Swapping residues in a nanobody against ribosomal protein uL23

The starting design was a 124-residue nanobody (VHH) that sat against large ribosomal subunit protein uL23 from Hahella chejuensis, using all three CDRs and part of its framework.

Starting design: EVQLVESGGGLVQPGGSLTLSCAASGFTFSRYPMAWYRQAPGKKRELVAGITVKGDTFYMDSVKGRFTISRDNAKNSVYLQMNSLRAEDTAVYYCATLGIERYPSGPLEATMLWGQGTLVTVSS

Target: MNQERLYKVLLGPHVSEKATLLAEINNQVVFRVAADAKKPEIKKAVEALFDVKVESVQVVNIKGKTKRTARGMGKRNDIRKAYIRLASGQSIDFVDVE

Co-folded model of the target and the binder:
Amino acid sequence: MNQERLYKVLLGPHVSEKATLLAEINNQVVFRVAADAKKPEIKKAVEALFDVKVESVQVVNIKGKTKRTARGMGKRNDIRKAYIRLASGQSIDFVDVE
Amino acid sequence: EVQLVESGGGLVQPGGSLTLSCAASGFTFSRYPMAWYRQAPGKKRELVAGITVKGDTFYMDSVKGRFTISRDNAKNSVYLQMNSLRAEDTAVYYCATLGIERYPSGPLEATMLWGQGTLVTVSS
Repeated sequence: MNQERLYKVLLGPHVSEKATLLAEINNQVVFRVAADAKKPEIKKAVEALFDVKVESVQVVNIKGKTKRTARGMGKRNDIRKAYIRLASGQSIDFVDVE
Repeated sequence: EVQLVESGGGLVQPGGSLTLSCAASGFTFSRYPMAWYRQAPGKKRELVAGITVKGDTFYMDSVKGRFTISRDNAKNSVYLQMNSLRAEDTAVYYCATLGIERYPSGPLEATMLWGQGTLVTVSS
């Protein structure tokens, strides 16, 4: 994996939009990832960017919702999310968002 | 409150140099990777360069060898040294990070956090 690809998995053009899923398990962080991102790439990128150890990665594609608008039906883009479980004793500091 | 404030943009001739700065507050800066993005008129915002928590740097091919990203954790600041500037580098430059948000009823979620941007114009 070249270095540009490694970082583009998390920092590429997939633009951060919030999408909330129900919490599954403690010690998880959710990232939006490139549509073609694979588990090994995601693990490596998170470990490199944040200097943490990742225990597991699960990925989900979330179908874009169809939305009624004044101009008719619209559809938002599909979203690929990665659920990252950090190894025991690892943490990522978080920021409060209001 | 999280804030990212860019500065150092301006008008410069081709071949010239600028240093962009970004002051961060409202989070533990040293625990987050930082990046610079840019958006040229009529184009989508694109990644330019980044720096990891450990201080490892990475650059997109279009700027490799000309731009240098650095961070100063004591000053909560990230910098972009831009050399050998070209007309195609004209853009609004944004400082960014992946903010890890906590919600009471959900998982921690990473969200891109942006500054207001600083304009760089490369023109003769």

Numbering runs sequentially along each chain, without an antibody scheme. In CDR3, I100 nestled among the target's hydrophobic V29, F31, F50, I92 and F94, while the backbones of L108 and A110 hydrogen-bonded to a target strand at V30. The binder's P33, T52 and V53 gathered around the helix carrying target L49 and F50, and its R31 and Y32 met target D93.

The structures and binding effects described here all come from computation, and none was measured.

1. So here's the deal with R102V: it was predicted to bind worse than the starting design. This CDR3 arginine had rested against target F94, and with valine the binder could not be placed reliably. A short, branched side chain may have lacked the reach to cover that ring.

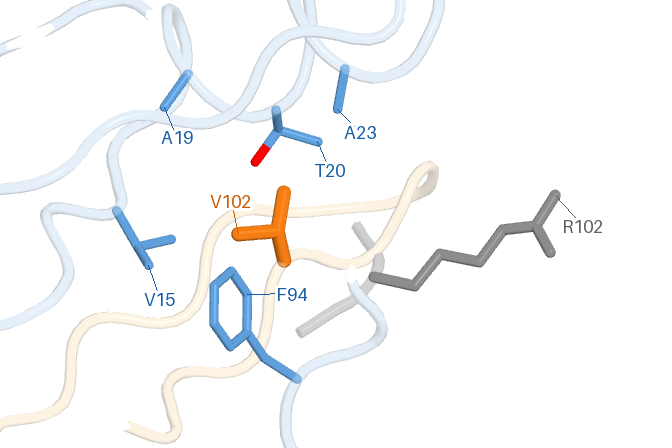
R102V near target V15, A19, T20, A23 and F94, with the old side chain gray, the new one orange and target residues blue. The close-ups each come from a single predicted structure, whose polar contacts are dashed; some don't hold up in repeat predictions, and the text doesn't count them.

2. V53P was expected to weaken binding. V53 in CDR2 had touched target F50 and D51 and shared a backbone hydrogen bond with target L49. The variant had no convincing placement. Proline lacks an amide hydrogen and restricts the backbone, so it plausibly upset that pairing.

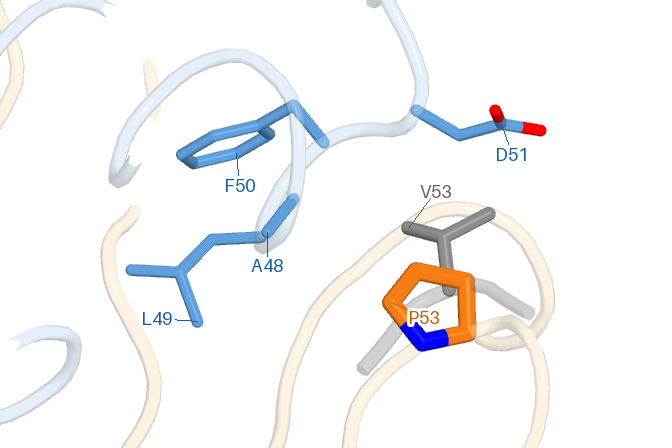
V53P beside target A48, L49, F50 and D51.

3. I100L with G106I came out as likely looser than the running best in the prediction. Within CDR3, I100 had filled the target's hydrophobic patch, while G106 had made no lasting contact. No dependable pose emerged. Leucine's different branching or the loss of glycine's flexibility could have been responsible.

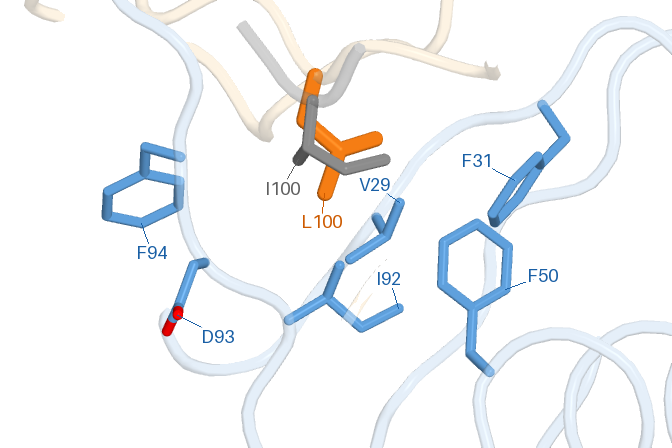
I100L among target V29, F31, F50, I92, D93 and F94.

4. The deal with K54Q plus R102Y was worse predicted binding. K54 in CDR2 had lain against target D51, and the binder's R102 against target F94, but the new contacts were too uncertain to read. Removing positive charges near acidic target loops may have hurt, though neither swap was tested alone.

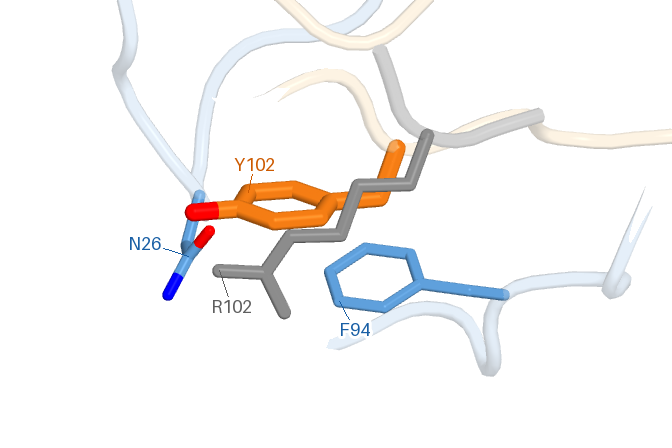
R102Y with target N26 and F94.

5. Y103H with L108E was expected to leave binding about as it was. In CDR3, position 103 traded a hydrogen bond to target K18 for a backbone one to target V97. L108 had touched target V29 and F94 and paired with V30, whereas the glutamate held no steady contact. The binder shifted, with its R31 and Y32 losing their packing against target D93 and its A35 reaching target Y7. New contacts may have offset the losses, but the pair was not kept.

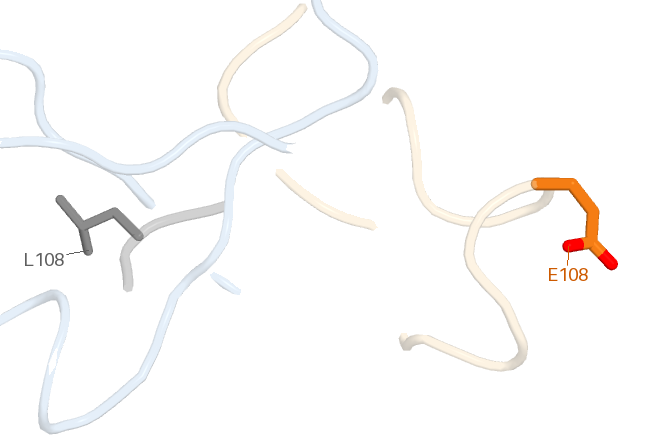
L108E, with the old binder laid onto the new pose and no target residue close enough to draw.

6. F27S was computed as likely looser than the running best. The CDR1 phenylalanine had leaned on target V95, and the serine variant found no clear way to sit. A small polar residue offers little to a valine, and the ring may also have supported CDR1 itself.

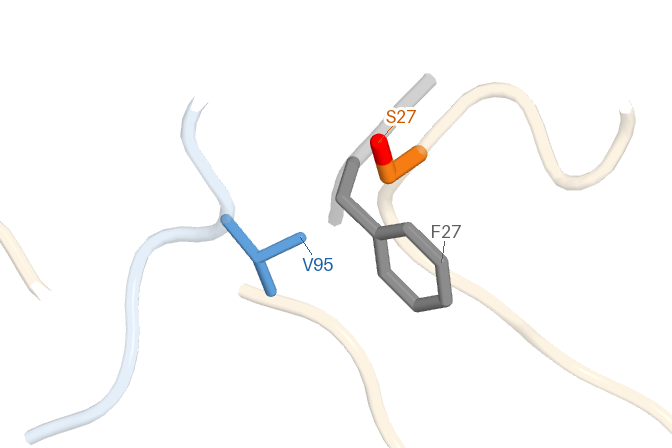
F27S next to target V95.

7. With R102H, the story was about the same predicted binding. Histidine kept arginine's contact with target F94, perhaps because both offer a flat surface to the ring, although tyrosine does too and its paired trial in step 4 fared worse. Elsewhere, binder F58 reached target E4 and binder P107 reached target L21, while binder T111 left target K18. Arginine stayed.

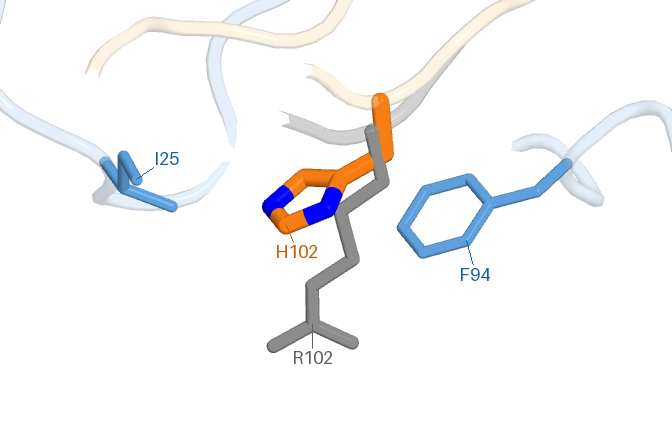
R102H with target I25 and F94.

8. Y32P with E109D was expected to weaken binding. Y32 in CDR1 had pressed against target D93 and hydrogen-bonded to its backbone, while E109 in CDR3 had only grazed target A19, T20 and V30. The variant's placement was unreliable. Losing tyrosine to a rigid proline seems the likelier cause, but the pair cannot settle that.

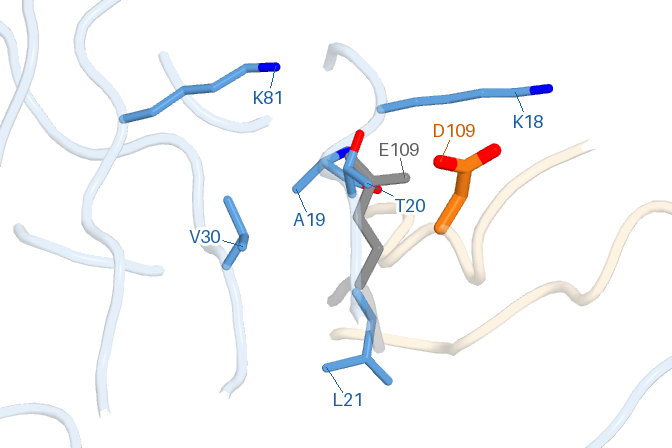
E109D near target K18, A19, T20, L21, V30 and K81.

9. R31T with Y103T was modelled as likely tighter than the running best, and both swaps were carried forward. In CDR1, R31's salt bridge to target D93 gave way to a light brush with target F50 and D93. In CDR3, T103 replaced the tyrosine's hydrogen bond to target K18 with nothing steady. Binder T28 and Y32 gained contacts with target D93 and V95, respectively. Smaller side chains may have let the loops settle, but the contacts explain this gain poorly.

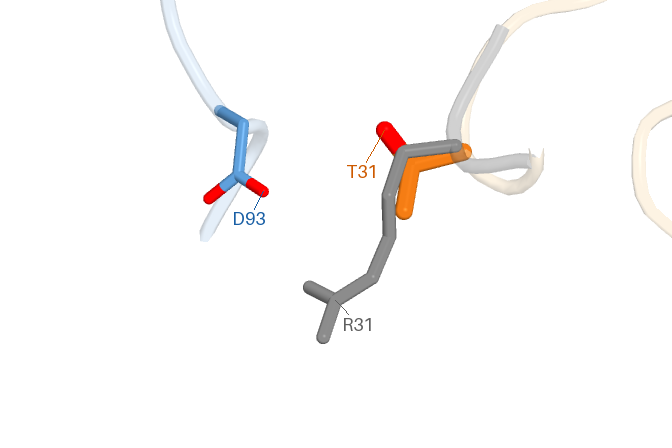
R31T beside target D93.

10. Here's the deal with Y59P: predicted binding was about the same as the running best's. The CDR2 tyrosine had only skimmed target E4, and proline made no consistent contact, so there was apparently little to lose. The swap was not kept.

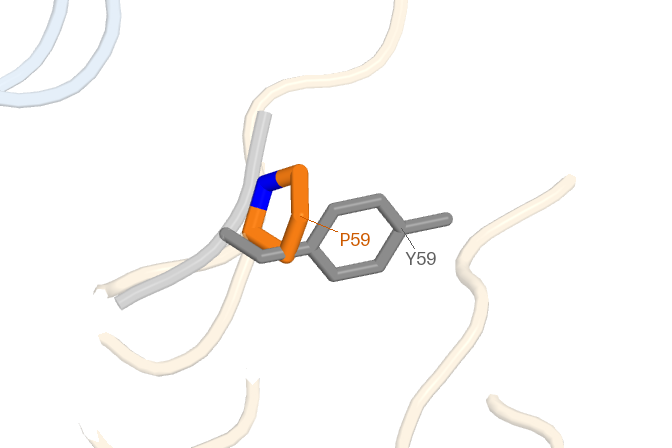
Y59P, with no target residue near enough to draw.

11. T52L was expected to weaken binding. At this CDR2 position, leucine touched target Y7, A48 and L49 just as threonine had, so the contacts do not explain the drop. The larger side chain may have fitted less comfortably against the helices.

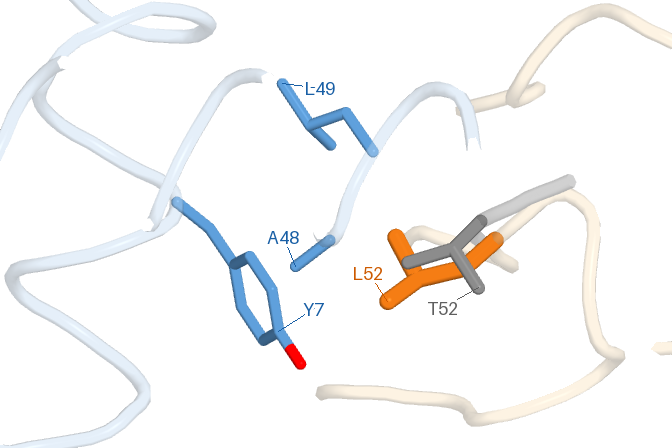
T52L against target Y7, A48 and L49.

12. T111V was computed as likely on par with the running best and was set aside. The CDR3 threonine had rested on target K18, while the similarly sized valine had no stable partner. That suggests neither the hydroxyl nor the contact contributed much.

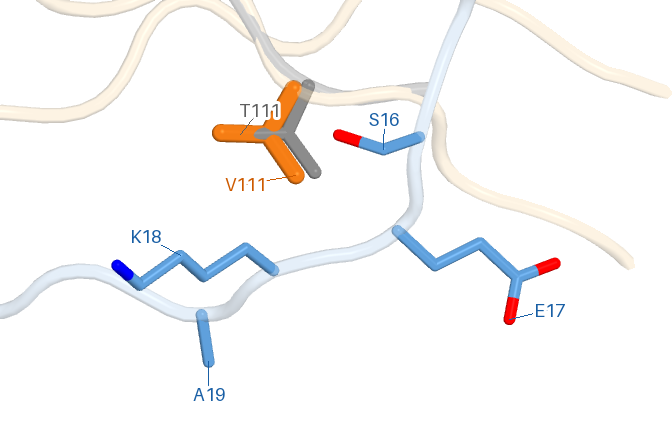
T111V near target S16, E17, K18 and A19.

13. For T111Y, the upshot was worse predicted binding. Threonine's contact with target K18 gave way to a complex with no trustworthy pose. Since valine had been tolerated, the trouble was probably tyrosine's bulk, right beside the backbone bond between binder A110 and target V30.

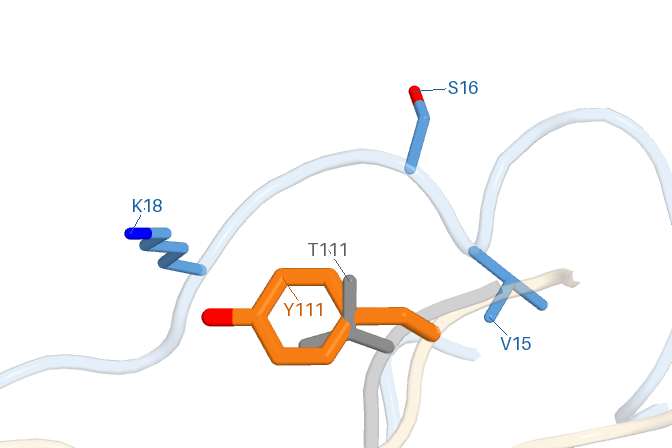
T111Y near target V15, S16 and K18.

14. G99L was expected to improve binding, and it joined the running best. The CDR3 glycine had hardly reached target V95, whereas leucine sat against it. Binder R102 also gained backbone hydrogen bonds to target V95 and V97 and a salt bridge to target D96. Binder F27 and Y32 gave up target V95, and binder F58 lost target L11. Leucine may have taken over the job of covering the valine and helped align the target's tail with CDR3.

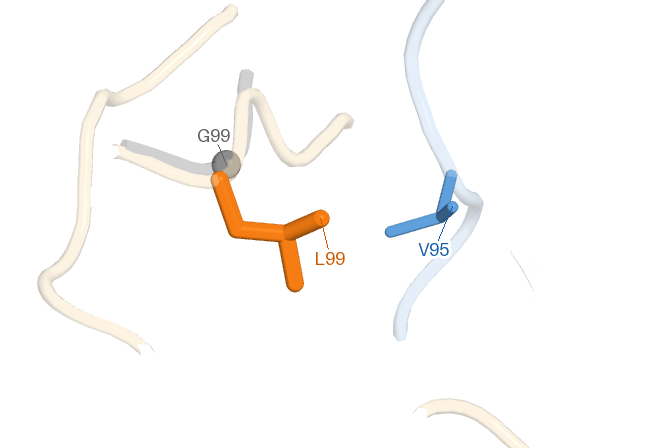
G99L beside target V95.

15. P33N came out as likely far looser than the running best in the prediction. The CDR1 proline had fitted against target L49 and F50, and with asparagine no credible pose remained. A polar amide probably suited that greasy surface badly, and the loop may also have missed proline's rigidity.

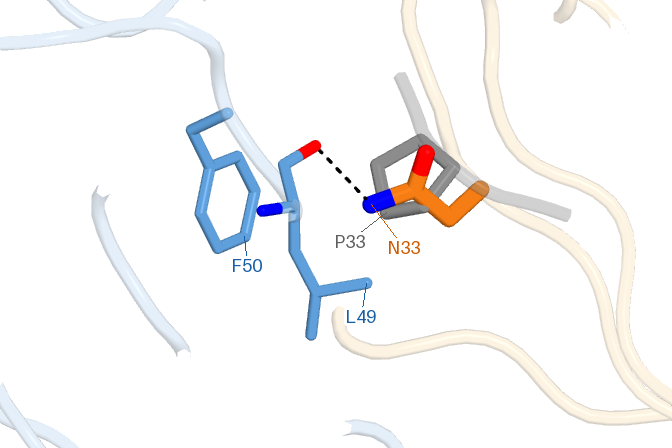
P33N with target L49 and F50.

16. So here's the deal with T31R: it was predicted to bind better, and it was kept. Threonine had only brushed target F50 and D93. The restored CDR1 arginine lay against target D93 and hydrogen-bonded to the backbone of target S91, while binder T28 stopped packing against D93. Arginine's reach likely helped. This hints that Y103T drove the gain in step 9, although G99L had since changed the setting.

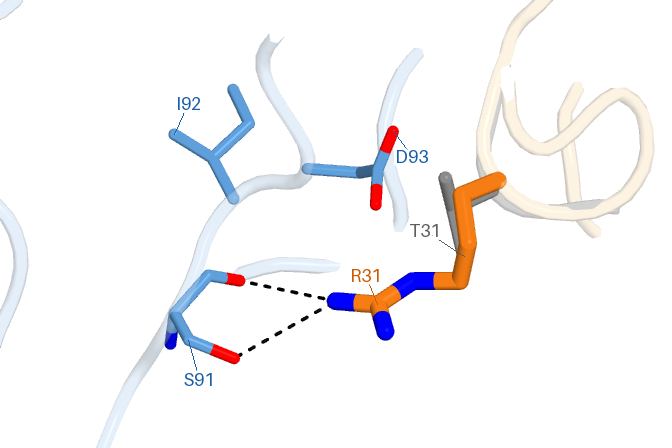
T31R with target S91, I92 and D93.

The overall best was the design from step 16, which differed from the start only by G99L and Y103T. Its predicted binding was far better than the starting design's, with moderate confidence in the modelled interface.

Final design: EVQLVESGGGLVQPGGSLTLSCAASGFTFSRYPMAWYRQAPGKKRELVAGITVKGDTFYMDSVKGRFTISRDNAKNSVYLQMNSLRAEDTAVYYCATLLIERTPSGPLEATMLWGQGTLVTVSS

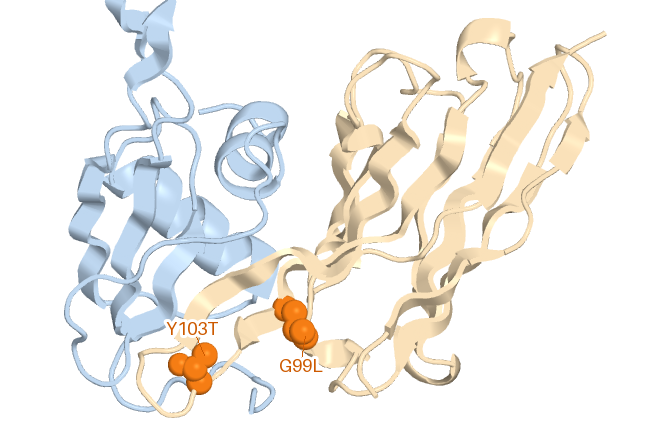
The whole final complex, with the target pale blue, the binder pale orange and the side chains that differ from the start as orange spheres.

As for what this target wants, the predictions favored a hydrophobic core edged with backbone hydrogen bonds. Binder L98 and I100 covered the patch around target F31 and F50, and binder L108 and A110 paired with the strand at target V30. Leucine at binder position 99 covered target V95, and arginine at 102 engaged the target's tail from F94 to V97. Histidine was tolerated at 102, though only tried before G99L. In CDR1 and CDR2, the predictions preferred a long arginine at 31, proline at 33, a compact threonine at 52 and valine at 53, with Y32 retained against target D93. Threonine at binder 103 belonged to the best design but was never tested alone.

On the binder, the predictions argued against small polar replacements at 27 and especially 33, proline at 53, valine at 102, and extra bulk at 52 or 111.